Engineer: An arginine on a loop near the target's C-terminus hydrogen-bonds to the binder's backbone. What surrounds it? The target is a Spy/CpxP family protein refolding chaperone from Rivihabitans pingtungensis, and the design is an 80-residue helical minibinder.

Target sequence: MGHHAMMDPAKVDARLDKLKTDLKLTSAQQGAWQRYAGFVREQAKQHREQFDKMREQTPPAHAPERLERMSEHMQLRMKSLEAMKEETRRFYDGLSESQKATFDQAMPQPRQGKRG

Starting binder: SLKEQLRKLLKFLKLFLAYNDDVEDMKAMFRYFLRTIKAAFPDDPKLQEIIDDTFEDLDSATSPDEVFEIFMKFERRVNQ

This is the structural model for those sequences.
Amino acid sequence: MGHHAMMDPAKVDARLDKLKTDLKLTSAQQGAWQRYAGFVREQAKQHREQFDKMREQTPPAHAPERLERMSEHMQLRMKSLEAMKEETRRFYDGLSESQKATFDQAMPQPRQGKRG
Amino acid sequence: SLKEQLRKLLKFLKLFLAYNDDVEDMKAMFRYFLRTIKAAFPDDPKLQEIIDDTFEDLDSATSPDEVFEIFMKFERRVNQ
């Protein structure tokens, strides 16, 4: 297998299963969970497929076009991040305070530089 | 310009790495970025050296925090 999977589905599933267990969701929260977890899985699948497509495409012949294709790929990943932020907020807002604390521990904060 | 495009890509990559906790996804995107800029700036030997050093650092990285710190080192060197 020469391909390098970027978002391993088994790792995504394991993280989601652990989070679900740790949150101790009520029956009223199960629908929101299924929407959130389904979104996370779909984003991981799309990222892997996008990476595979880019690896298979012939690189543009000239430097400005190579940088532009990279920029387009990064813009797609930024749109994915924004959508993840919205879906995460929607799920998070329906959690109790103790569930929010559990979620925060499972989802690391954005990294900052050592100086910053 | 190519340098302006590079600065935009650095900004995007920093955000991507800051919010990602999948080390293989992070390494793959960072390597793709490095290959792209290595090809785009063939006449900048200082940048070529920084890129090559960064590839070596990434080969041994095993955690998201390590990958992010490698990026911060790369960014500092490029901005010097």

Analyst: That is the target's Arg111, held by binder residues 17, 18 and 20. The binder's first two helices also lie against a largely hydrophobic stretch formed by the target's Leu67, Met70 and Met74. All structures and binding outcomes here are computed, and none has been measured.

Engineer: The template is the best design so far, initially the starting binder. What does it gain or lose from Asp22→Asn, in a loop, with Pro64→Glu, in helix 4?

Analyst: The pair is predicted to be harmless, and the template stays. Both original residues only graze the target. Asn22 hydrogen-bonds to the target's Asp8 and Glu64 rests against its Arg111, but these peripheral additions bring no net benefit.

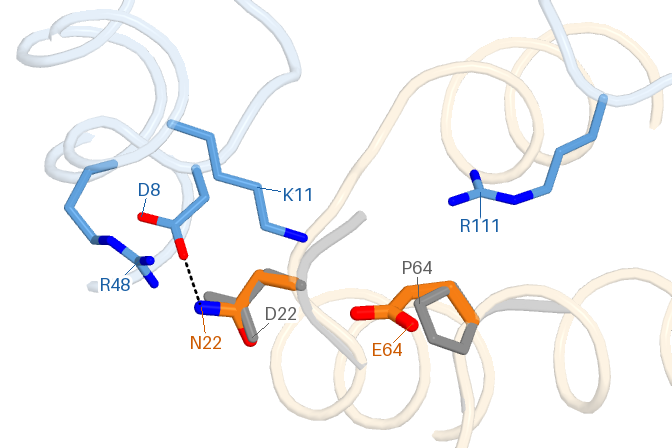
Asp22→Asn and Pro64→Glu near the target's Asp8 and Arg111, with old side chains gray, new ones orange and target residues blue. Here and below, any dashes link polar atoms that lie close in one sampled model; the text counts only contacts that most of the models share.

Engineer: What about Met29→Ala with Ala39→Tyr, both in helix 2?

Analyst: This trial is predicted to be harmful, and no reliable binding arrangement emerges. In the template, Met29 lies against the target's His73, Met74 and Arg77, and Ala39 meets its Arg66. Alanine may leave a hollow at the centre, or tyrosine may crowd the edge.

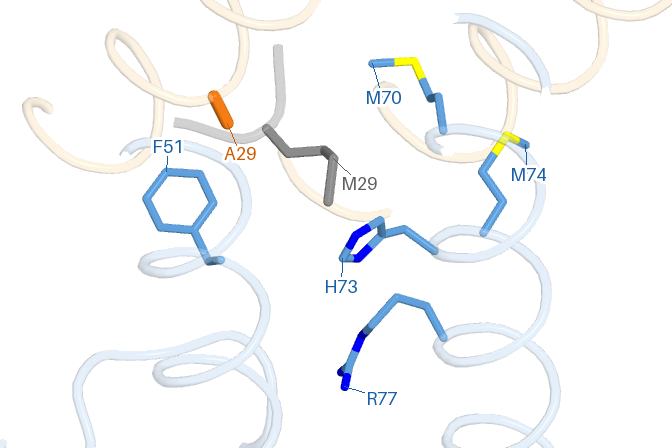
Met29→Ala with the target's His73, Met74 and Arg77.

Engineer: And Thr36→Phe with Ala40→Ile, on the same helix?

Analyst: The prediction is harmful, with the binder's placement uncertain. Thr36 fits against the target's Arg66, Leu67 and Met70, and Ala40 against its Leu67. Both replacements are bulkier, so this end of the helix may lack room, however well their hydrophobicity suits the surface.

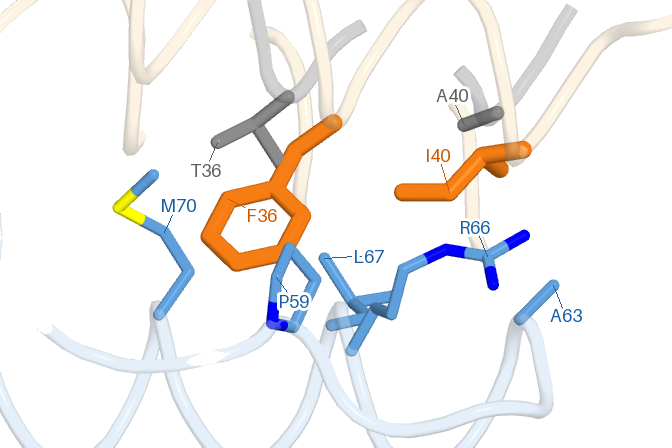
Thr36→Phe and Ala40→Ile beside the target's Arg66, Leu67 and Met70.

Engineer: How does Leu17→Asp, in helix 1, fare with Asp22→Arg?

Analyst: They are predicted to be very harmful, and the complex cannot be modelled with confidence. Leu17 bonds to the target's Arg111 through its backbone, which aspartate could also do, so the leucine side chain may matter for the binder's own fold. Arg22 could also be repelled by the target's Arg15, which Asp22 brushes.

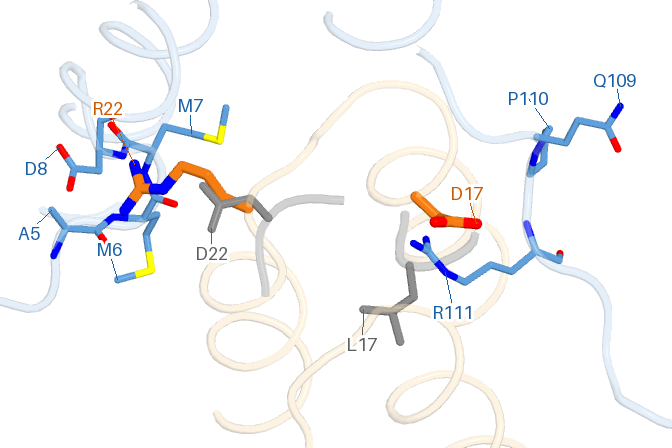
Leu17→Asp and Asp22→Arg laid onto the template's pose, with the target's Met7, Asp8 and Arg111.

Engineer: What happens with Leu9→Glu in helix 1 and Met72→Val in helix 4?

Analyst: That combination is predicted to be harmful and yields no dependable pose. Leu9 nestles among the target's Leu67, Met70, Ser71 and Met74, while Met72 touches only its Gly113. Burying a charge among oily side chains is costly, which makes Glu9 the likelier cause.

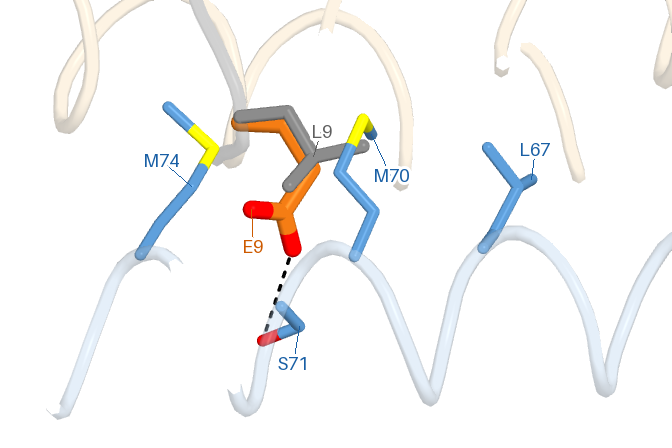
Leu9→Glu among the target's Leu67, Met70, Ser71 and Met74.

Engineer: Suppose the loop takes Asp21→Ile and helix 2 takes Ala28→Tyr?

Analyst: These are predicted to be harmless, with no gain to keep. The binder shifts: position 21 moves from the target's Pro108 to its Met7 and Lys11, and position 28 from its Met6 to its Phe51 and Arg55. Helix 1 loses some packing, which may cancel the new contacts.

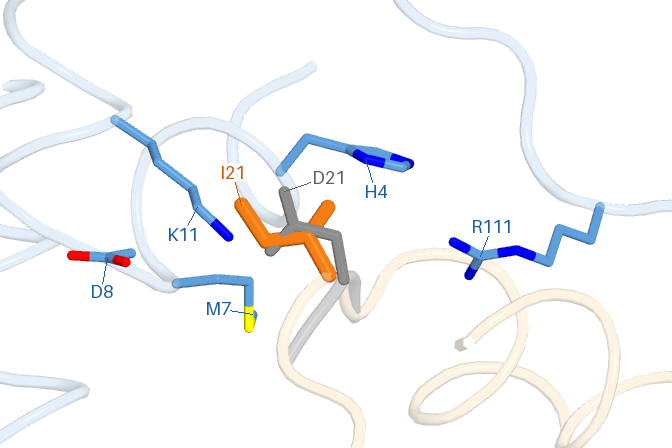
Asp21→Ile near the target's Met7 and Lys11, with the old binder laid onto the new pose.

Engineer: How about Asp25→Phe in helix 2 and Glu69→Asn in helix 4?

Analyst: Harmless is the prediction, so the template stands. Asp25 forms a salt bridge with the target's Arg77, whereas Phe25 lies against its Met7, His47, Arg48 and Phe51. Aromatic packing seems able to stand in for the charge pair. Position 69 makes no lasting contact either way.

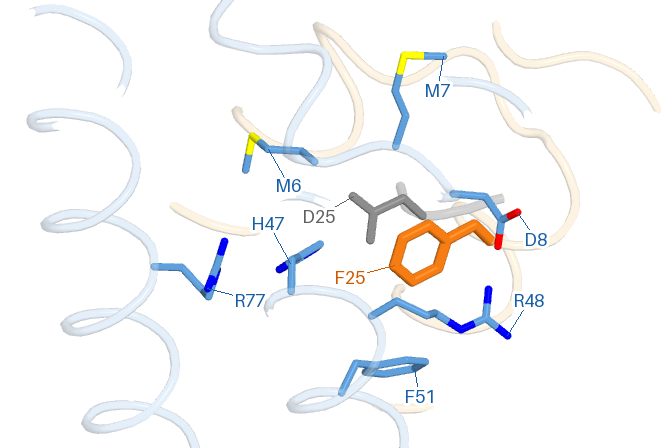
Asp25→Phe with the target's Met7, His47, Phe51 and Arg77.

Engineer: What comes of Leu2→Phe, at the start of helix 1, with Tyr32→His in helix 2?

Analyst: Together they are predicted to be harmful, leaving the pose in doubt. Leu2 sits on the target's Pro64 and Leu67, and Tyr32 covers its Met54, Met70 and His73. Histidine, smaller and more polar, may cover those methionines poorly, though Phe2 could also be a bad fit.

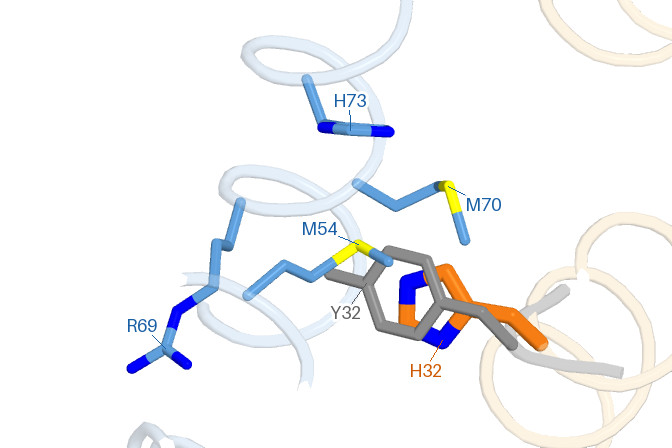
Tyr32→His beside the target's Met54, Met70 and His73.

Engineer: And Asp25→Arg with Pro64→Ile?

Analyst: This pair is predicted to be harmful, and the binder finds no convincing placement. Losing the salt bridge is tolerated in the Phe25 trial, so the trouble may be a positive charge facing the target's Arg77. The binder's Pro64 is only marginally in contact, but replacing it could contribute.

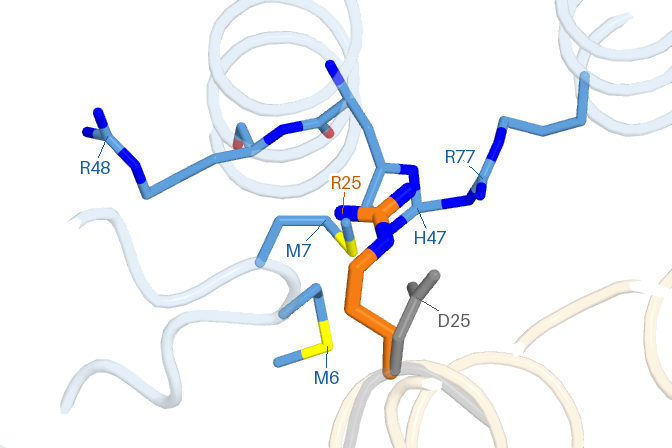
Asp25→Arg laid onto the template's pose, with the target's His47, Arg48 and Arg77.

Engineer: What do Asn20→Val in the loop and Met29→Tyr in helix 2 do?

Analyst: They are predicted to be very helpful, and this design becomes the template. Val20 keeps the backbone bond to the target's Arg111. Like methionine, Tyr29 touches the target's His73 and Met74, but it also reaches Met7, His47 and Phe51 there and hydrogen-bonds to both histidines. A ring with a polar tip plausibly suits this mixed pocket, although the two mutations share the credit. The gain comes even as the binder's Asp25 loses its salt bridge.

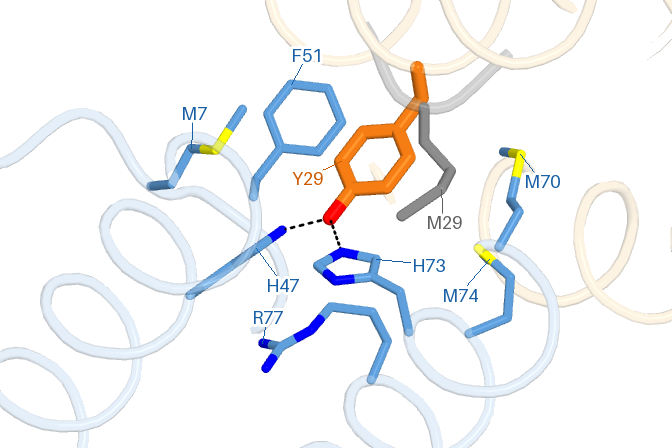
Met29→Tyr among the target's His47, Phe51, His73 and Met74.

Engineer: On that template, what about Tyr29→Phe with Met72→Glu?

Analyst: The change is predicted to be harmful, so Tyr29 and Met72 remain. Phe29 still packs against the target's Phe51, His73 and Met74, but without a hydroxyl it loses both histidine hydrogen bonds. Glu72 adds a bond to the backbone of the target's Lys114. This suggests that the hydroxyl matters, though a cost from Glu72 cannot be excluded.

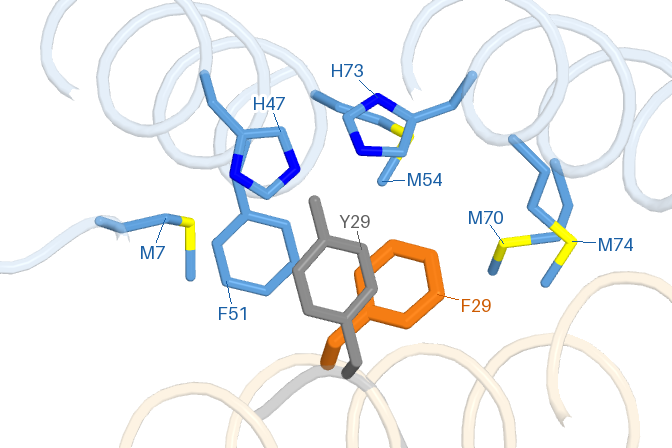
Tyr29→Phe with the target's His47, Phe51 and His73.

Engineer: How do Phe16→Tyr and Tyr19→Gln, both in helix 1, compare?

Analyst: They are predicted to be harmless and are not carried forward. Tyr16 keeps the target's His47 and Met74 but loses its Ala5 and Arg77. Gln19 trades the target's Leu81 for its Met1 while keeping its Pro110. New packing by the binder's Leu9, Phe12 and Tyr32 may compensate.

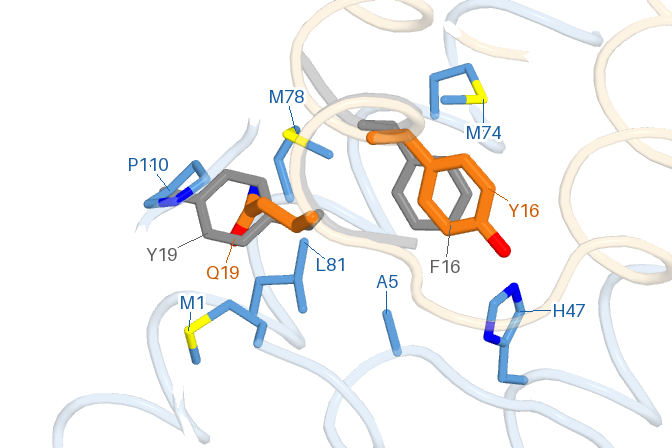
Phe16→Tyr and Tyr19→Gln near the target's His47, Met74, Leu81 and Pro110.

Engineer: And Leu17→Val with Ile37→Met, in helix 2?

Analyst: These are predicted to be very harmful. Val17 retains the backbone bond to the target's Arg111, and position 37 gives up only a glancing touch on its Leu67. The binder's Phe16 and Ala18 lose some packing, but the contacts hardly explain so large a drop. As with Asp17, disturbed packing within the binder is a possibility.

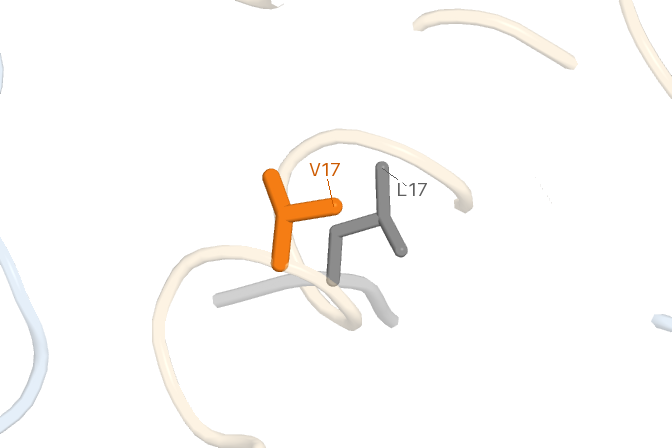
Leu17→Val, with no target residue close enough to be drawn.

Engineer: What is the effect of Phe12→Met in helix 1 with Asp21→Gln in the loop?

Analyst: The pair is predicted to be helpful and gives the new template. Met12 stays on the target's Met74 and touches its Ser71 instead of its Gln75, perhaps because a flexible chain settles better than a ring. Gln21 keeps contact with the target's Gly2 but gives up the salt bridges that Asp21 makes to its Arg15 and Arg111 in the preceding template. The contacts offer no clear reason for the gain.

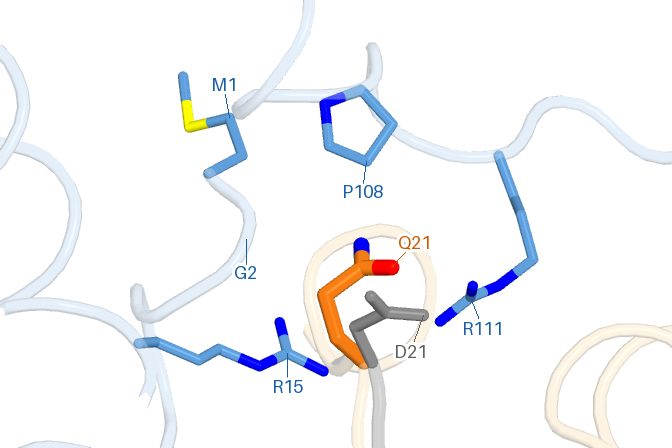
Asp21→Gln with the target's Gly2, Arg15 and Arg111.

Engineer: From there, what about Leu2→Met with Phe16→Tyr?

Analyst: Here the prediction is harmful. Met2 keeps leucine's contacts with the target's Ala63, Pro64 and Leu67. Tyr16 gains a hydrogen bond to the target's His47 but loses Phe16's packing on its Ala5, Met78 and Leu81. That may be a poor trade, although Tyr16 is tolerated alongside Gln19 on the earlier template, so any cost seems to depend on context.

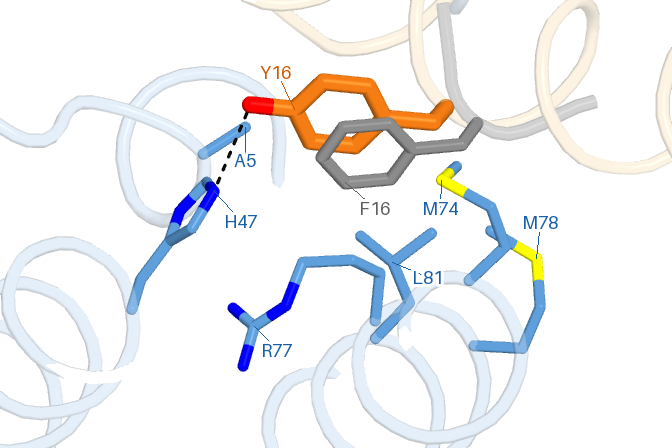
Phe16→Tyr among the target's His47, Met74, Met78 and Leu81.

Engineer: And Leu2→Met with Leu9→Ile?

Analyst: This trial is predicted to be harmless, and the template is unchanged. Met2 again keeps the same partners, which points toward Tyr16 as the problem in the previous trial. Ile9 holds the target's Met70 and Ser71 and adds its Leu67. Unlike glutamate, it preserves the hydrophobic character this patch appears to need.

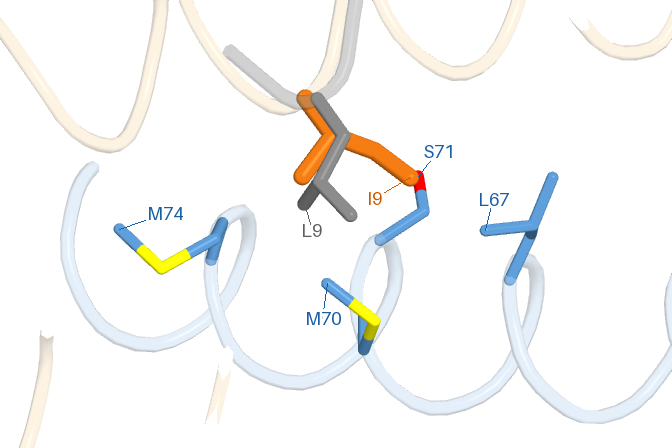
Leu9→Ile beside the target's Leu67, Met70 and Ser71.

Engineer: Which design comes out best overall?

Analyst: The one carrying Phe12→Met, Asn20→Val, Asp21→Gln and Met29→Tyr. It is predicted to bind far better than the start, with a confidently modelled interface.

Final binder: SLKEQLRKLLKMLKLFLAYVQDVEDMKAYFRYFLRTIKAAFPDDPKLQEIIDDTFEDLDSATSPDEVFEIFMKFERRVNQ

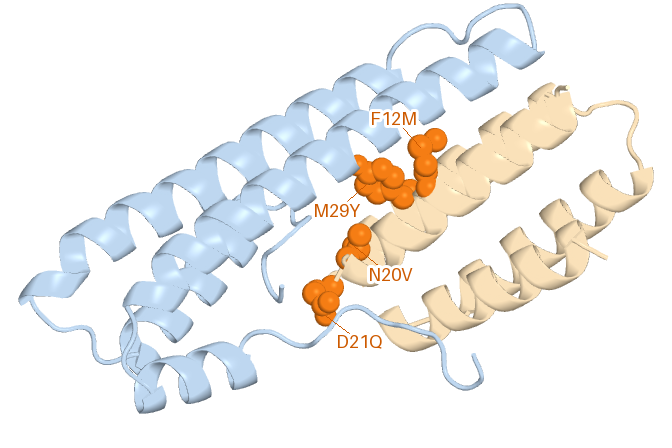
The final complex, with the target pale blue, the binder pale orange and the side chains that differ from the start as orange spheres.

Engineer: So what does this target want from a binder?

Analyst: The predictions favor hydrophobic side chains at binder positions 2, 9, 12 and 16, following the target helix from Pro64 to Leu81, with methionine at 12 and phenylalanine at 16 in the best design. They favor tyrosine at 29, bonding to the target's His47 and His73, and tyrosine at 32, covering its Met54 and Met70. Binder residues 17, 18 and 20 hold the target's Arg111 through their backbone, with leucine best retained at 17. Valine at 20 and glutamine at 21 accompany the gains, and the aspartate salt bridges from 21 and 25 appear dispensable.

Since every trial pairs two mutations, the cautions are inferences. The predictions argue against a charge at binder position 9, arginine at 22 or 25, a smaller residue at 29 or 32, and extra bulk at 36, 39 and 40, where helix 2 lies close to the target's Arg66 and Leu67.